Engineer: The target is a bacterial peptidase A2 domain-containing protein.

Target sequence: MKIRIKNGLPYVSAMLVHHRQRVTLKNVLLDTGSAGTIFSMDKVAEIGLTYEPNDFVHRIRGVGGSEFVFTKRVEVLKVSKLKIEAFEIEIGAMNYGFDMDGIIGLDFLTQVGALIDLDRVELRSAS

Starting minibinder sequence: SVKKIYVTNPEEARRLLREILDMARRGEAEIFIIHEEEKGGKKYAFVVFEDFIEEQYYAVLLLLQ

Co-folded model of the target and the binder:
């Protein structure tokens, strides 16, 4: 998959499947400096990824300071040909003052065996 | 740690939401999330805030209607 460089930052498209519904998010930051994979509440609510009382809520360090997220286990997360089923994501407000749908972190990238080729500006499988 | 509150009475939920907003206005709380959601034909508010007096984080789900 081609990585899109916008304002010096790398973006990819990601598809989420939950409750047999899907959403494709086009402005997802590729971030090896994030331990977790995080999506915007506004962008994923339509497929039922909303807070429920039993969801785990915790604090993370955000760009503008402290942020809170809740966790969900989605049926599928797919980025190009890289896919994980039954994957745990975080969901937060993501009010950073610029347009971003989410962050793909090291949890996803290491599990799928991703290669980030900065010379060719692409994301692909290591195998 | 984050304490959870779930309020299913709409009158109580609206009263608590007003109190949270008033606490924030008085500088007694900080709101990190305030997000309205519709699910199953019902309207909810999801609020995450810190009460500075109690020194406690809260995650609150409020059934508004």
């Amino acid at each position: 998959m081609k990585i899109r460089i916008k304002n010096g930052l790398p973006y990819v498209s990601a598809m989420l499947v939950h409750h047999r519904q899907r959403v494709t998010l086009k402005n997802v930051l590729l971030d090896t400096g994030s331990a977790g994979t995080i999506f915007s509440m506004d962008k994923v609510a339509e497929i039922g990824l909303t807070y429920e009382p039993n969801d785990f809520v915790h604090r993370i360090r955000g760009v503008g300071g402290s942020e809170f997220v809740f966790t969900k286990r989605v049926e599928v997360l797919k980025v190009s040909k890289l896919k994980i089923e039954a994957f745990e994501i975080e969901i937060g407000a993501m009010n950073y003052g610029f347009d971003m749908d989410g962050i793909i972190g090291l949890d996803f990238l290491t599990q799928v065996g991703a290669l980030i080729d900065l010379d060719r500006v692409e994301l692909r499988s290591a195998s | 740690s984050v304490k959870k509150i779930y309020v299913t009475n709409p009158e109580e939920a609206r009263r608590l939401l007003r109190e949270i907003l008033d606490m924030a206005r008085r500088g007694e709380a900080e709101i990190f999330i305030i997000h309205e959601e519709e699910k199953g034909g019902k309207k909810y508010a999801f609020v995450v805030f810190e009460d500075f007096i109690e020194e406690q984080y809260y995650a609150v789900l409020l059934l508004l209607q």

Analyst: Every structure and binding effect here is computed rather than measured.

Engineer: What does V2L/I33K/E37R do to the binder? Its V2 touches target F68, I33 lies against target M41 and F68, and E37 meets target T50.

Analyst: Predicted affinity falls sharply, and the variant cannot be placed reliably on the target. Putting a charged lysine against two hydrophobic side chains may be costly, though the three mutations are not separated. The starting design remains the running best.

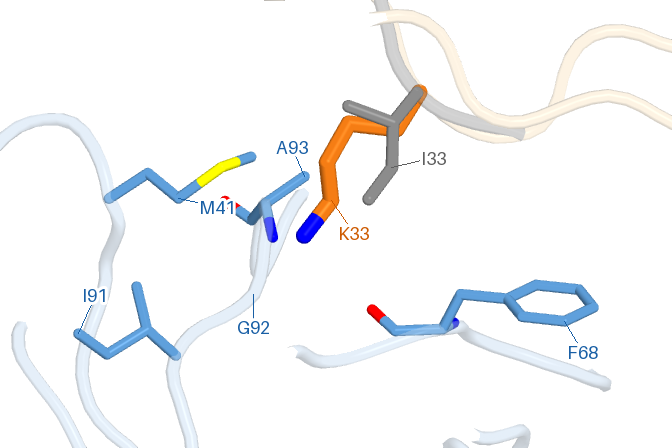
I33K, laid onto the earlier design's pose near target M41, F68, I91, G92 and A93, with the old side chain gray, the new one orange and target residues blue. Dashes in these pictures mark polar contacts in a single prediction; a bond that most other predictions lack is treated as absent in the text.

Engineer: What about L61F? L61, on the binder's fourth strand, rests against target Y51 and P53.

Analyst: Predicted binding is reduced, so L61 stays. No dependable bound arrangement emerges. Phenylalanine keeps the position hydrophobic, which suggests that hydrophobicity alone is not enough here.

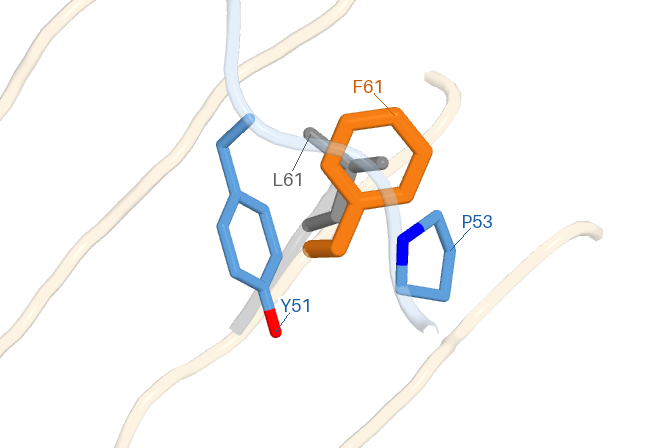
L61F beside target Y51 and P53.

Engineer: And L61I, at that same contact with target Y51 and P53?

Analyst: It is a poorer predicted binder than the running best, with uncertain placement. Isoleucine matches leucine in size but branches closer to the backbone, so shape or reach may matter.

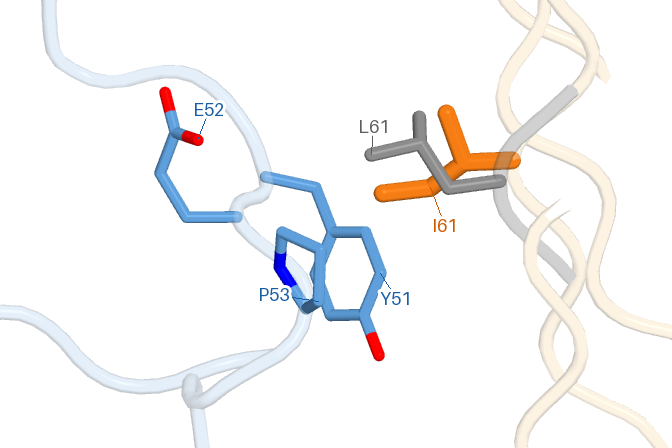
L61I near target Y51, E52 and P53.

Engineer: V48, on the binder's third strand, touches target F68. How does V48M fare?

Analyst: The modelled interaction gets much weaker, and V48 is kept. The new contacts are unreliable, but the longer methionine may not fit the space valine fills beside the ring.

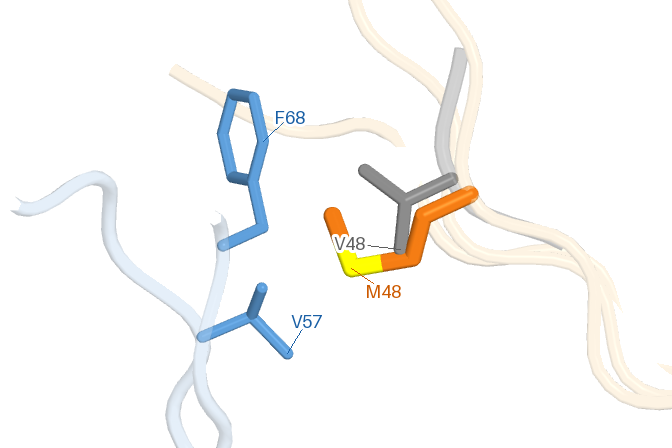
V48M beside target V57 and F68.

Engineer: Y6, on the binder's first strand, leans on target P53. What happens with Y6N?

Analyst: Predicted affinity rises, and this variant becomes the running best. N6 still touches target P53, so a large ring seems unnecessary there. The contact itself does not explain the gain.

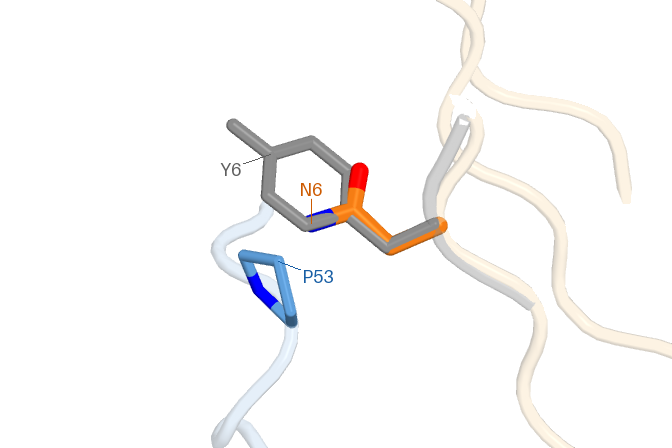
Y6N next to target P53.

Engineer: With N6 in place, what does K4W do? Binder K4 hydrogen-bonds to the backbone of target P53 and D55.

Analyst: The mutation is computed to be unfavorable and is dropped. Its bound geometry is uncertain. Lysine's flexible chain and amino group suit backbone carbonyls, and a rigid indole probably cannot reproduce those bonds.

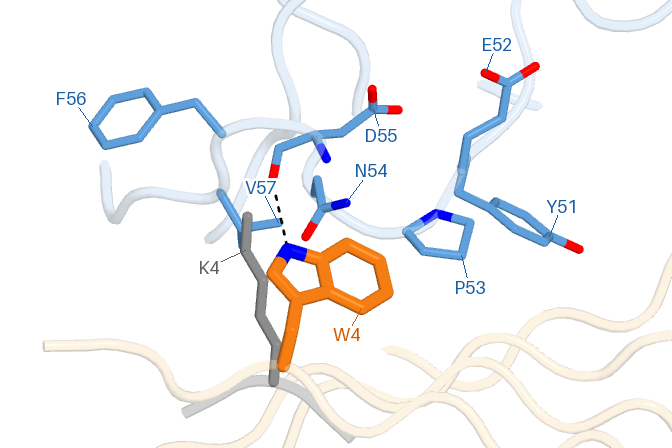
K4W along the target stretch from Y51 to V57.

Engineer: Take K4Y/F32E/L61I. Binder K4 makes those backbone bonds, F32 touches target F68, and L61 meets target Y51 and P53.

Analyst: Predicted binding is greatly reduced, with no trustworthy complex. L61I is already unfavorable alone. Removing the lysine and placing a charge against target F68 could each add to the damage.

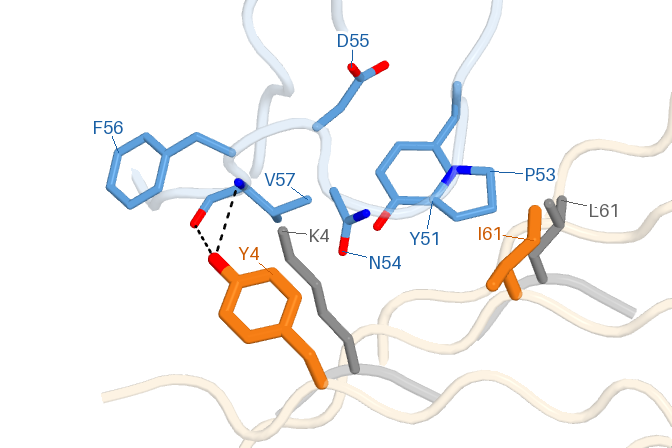
K4Y and L61I near target Y51 and P53 through V57.

Engineer: Y57, on the binder's fourth strand, hydrogen-bonds to target R59 and touches target F68. What about Y57E?

Analyst: Predicted binding is essentially unchanged, so Y57 stays. E57 forms a salt bridge with target R59 and still meets F68, while binder E50 gains its own salt bridge to that arginine. The cost of pulling charges away from water may offset the new pairings.

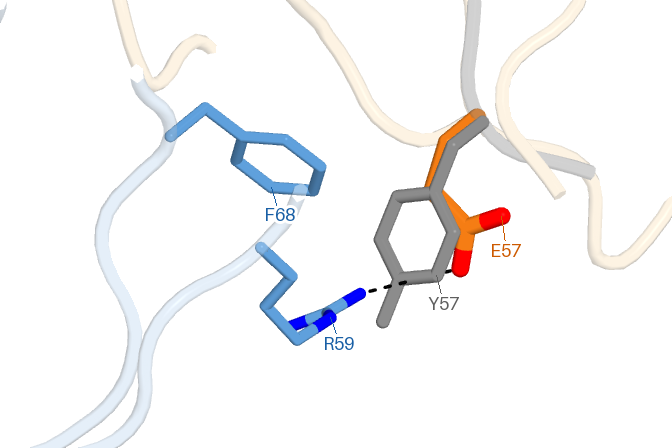
Y57E beside target R59 and F68.

Engineer: How does H35V/E37W/V48M compare? Binder H35 touches target M41 and hydrogen-bonds to target D42, E37 meets target T50, and V48 meets target F68.

Analyst: It is a far poorer predicted binder, and its docking is unresolved. V48M alone causes a large drop and could account for this one. Valine also cannot make histidine's side-chain hydrogen bond, but the separate effects of H35V and E37W are unknown.

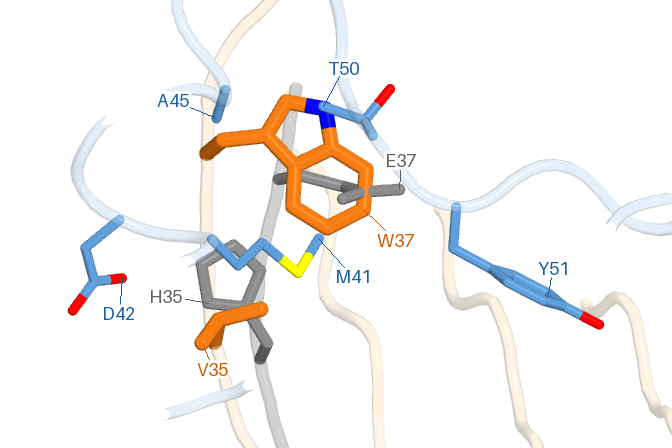
E37W and H35V near target M41, D42, A45, T50 and Y51.

Engineer: Consider K39N/F46W/V48A. Binder K39 hydrogen-bonds to target T50 and the Y51 backbone, and forms a salt bridge with target E52. Binder F46 sits against target M41, Y51 and F70, and V48 against target F68.

Analyst: Predicted affinity falls steeply, leaving no credible placement. Asparagine lacks lysine's charge and reach, tryptophan may crowd its site, and alanine may leave a gap. Any of these could contribute.

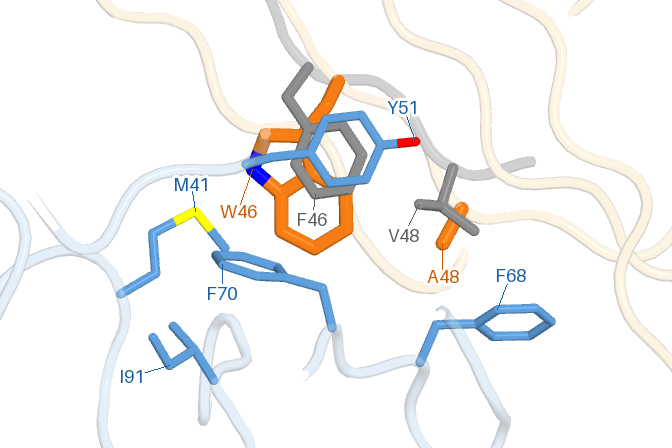
F46W and V48A among target M41, Y51, F68, F70 and I91.

Engineer: In the running best, the binder's loop residue V2 touches target V57 and F68. What does V2I change?

Analyst: Predicted affinity holds about level, and V2 is retained. I2 keeps both contacts and also reaches target H58, an addition that seems to be worth little.

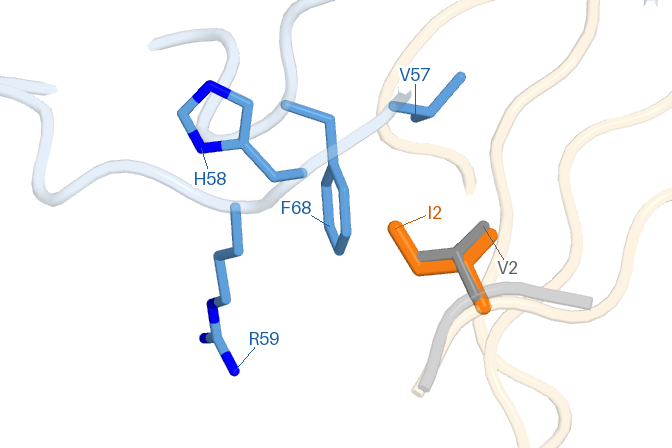
V2I near target V57, H58, R59 and F68.

Engineer: And F46L, on the binder's third strand, where the ring meets target M41, Y51 and F70?

Analyst: The modelled interaction gets weaker, so F46 stays. L46 reaches only target Y51, and binder K39 loses its hydrogen bond to target T50. Leucine is probably too small to span this hydrophobic patch.

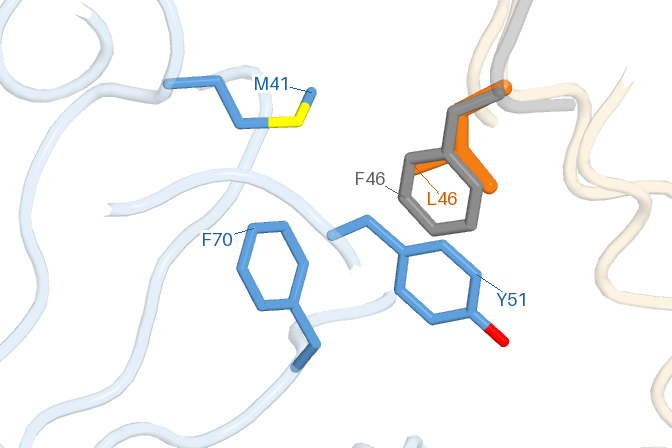
F46L with target M41, Y51 and F70.

Engineer: What about K39R/Y57F/A59M? Binder K39 bonds with target T50, Y51 and E52, Y57 engages target R59 and F68, and A59 touches target V57.

Analyst: The combination is computed to be strongly unfavorable, and its contacts cannot be read reliably. Methionine might overfill alanine's space, or arginine might disturb lysine's bonding geometry.

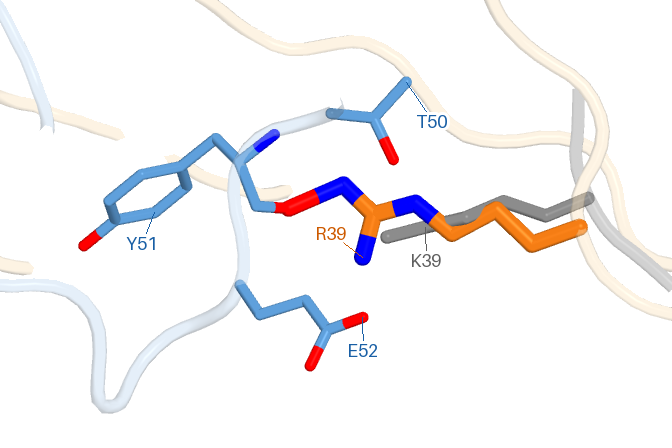
K39R beside target T50, Y51 and E52.

Engineer: How does Y57F do alone? The binder's tyrosine hydrogen-bonds to target R59 and lies against target F68.

Analyst: Predicted binding is about the same, and the running best stands. F57 loses the hydrogen bond but rests against both residues, so the hydroxyl looks dispensable. That points toward K39R, A59M or a combined effect for the previous drop.

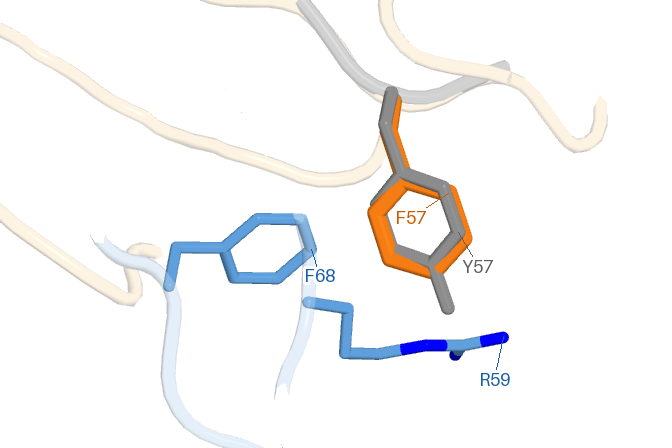
Y57F beside target R59 and F68.

Engineer: What happens with H35W/E37L/L61Y? On the binder's second strand, H35 touches target M41 and bonds to target D42, while E37 meets target T50. Binder L61 contacts target Y51 and P53.

Analyst: Predicted binding is improved, and all three mutations join the running best. W35 keeps the M41 contact and a hydrogen bond to D42 while also reaching target A45, T50 and F70. Binder L37 and Y61 keep their predecessors' partners. An indole offers a broad surface plus a hydrogen-bond donor, which may explain the gain, but no single mutation can be credited.

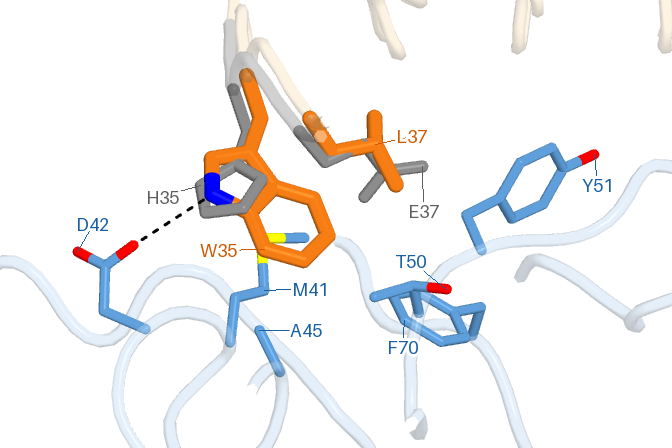
H35W and E37L near target M41, D42, A45, T50, Y51 and F70.

Engineer: From there, how does V2W/F32Y/F46M fare? Binder V2 and F32 both touch target F68, and F46 covers target M41, Y51 and F70.

Analyst: The modelled interaction gets far weaker, with no well-defined bound position, and the variant is set aside. Losing the ring at 46 may hurt, as F46L suggests, and extra bulk around target F68 could too.

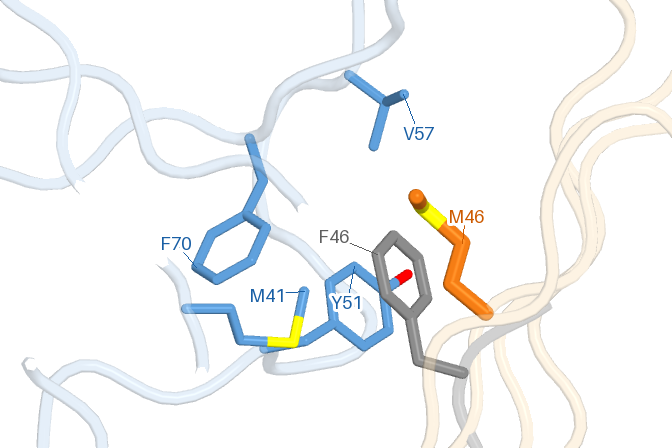
F46M among target M41, Y51, V57 and F70.

Engineer: Binder L37 rests on target T50. What does L37F do?

Analyst: It gives a better predicted binder, which becomes the running best. F37 still lies on target T50. Binder F46 gains contact with target V57, while binder K39 loses its bond to the target Y51 backbone. The ring may cover the threonine better or subtly shift how the sheet sits.

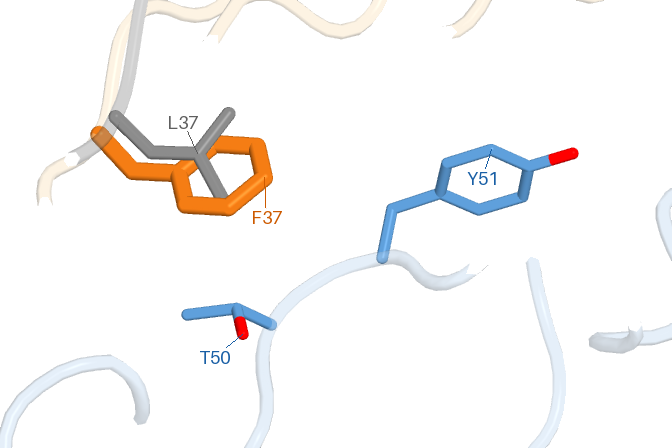
L37F beside target T50 and Y51.

Engineer: And Y61V, where the binder's tyrosine lies against target Y51 and P53?

Analyst: Predicted affinity falls a long way, so Y61 stays. V61 touches the same residues, but binder F46 loses target V57. A short side chain branched near the backbone probably covers this surface poorly, consistent with L61I.

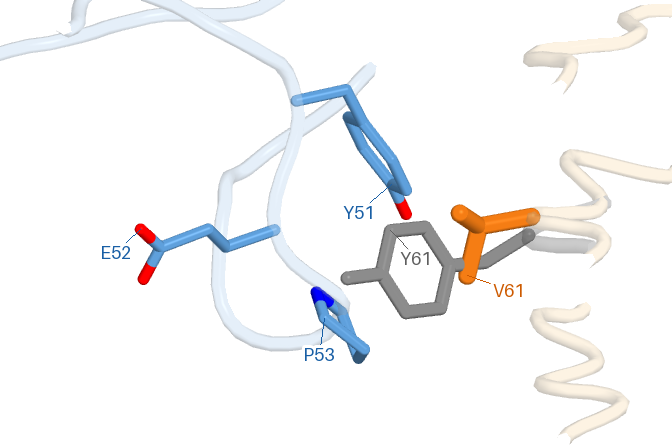
Y61V near target Y51, E52 and P53.

Engineer: What about K4F/N6V/Y57G? Binder K4 bonds to the backbone of target P53 and D55, N6 touches target P53, and Y57 engages target R59 and F68.

Analyst: Predicted binding is severely reduced, and the complex is too uncertain to interpret. Phenylalanine cannot make lysine's hydrogen bonds, and glycine removes a side chain and may loosen the strand. The individual effects remain unresolved.

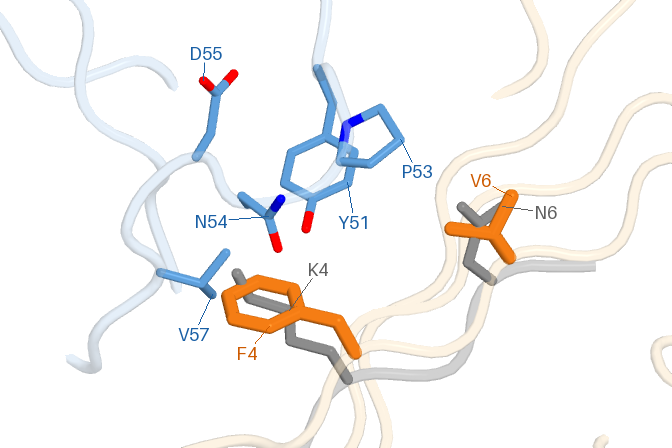
K4F and N6V near target Y51, P53, N54, D55 and V57.

Engineer: Which design comes out best overall?

Analyst: The one carrying Y6N/H35W/E37F/L61Y. It is a far better predicted binder than the start, with a confidently modelled interface.

Its sequence: SVKKINVTNPEEARRLLREILDMARRGEAEIFIIWEFEKGGKKYAFVVFEDFIEEQYYAVYLLLQ

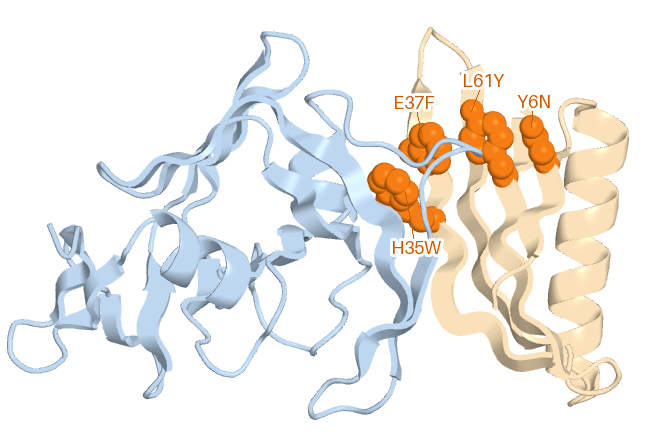
The whole final complex, with the target pale blue, the binder pale orange and side chains that differ from the start as orange spheres.

Engineer: What does this target want from a binder?

Analyst: The predictions favor a sheet with aromatic side chains over target M41, T50, Y51, P53 and F70. Phenylalanine beats leucine at binder positions 37 and 46. Tyrosine at 61 far outperforms valine, although phenylalanine and isoleucine there trail leucine. Binder W35 combines broad contact with a bond to target D42, but its support comes only from a combined mutation.

Around target F68 and V57, the favored design keeps hydrophobic V2, F32 and I33 and compact V48 and A59. Its polar links include K4 to the target backbone and K39 to target E52. Binder position 6 does better with asparagine than tyrosine, while 57 accepts tyrosine, phenylalanine or glutamate, with no predicted reward for added salt bridges.

The predictions argue against methionine at binder position 48, tryptophan at 4, and shrinking the aromatic residues at 46 or 61. Charges at 32 or 33 and replacements for K39 or A59 also look risky, though that evidence comes only from variants with several mutations.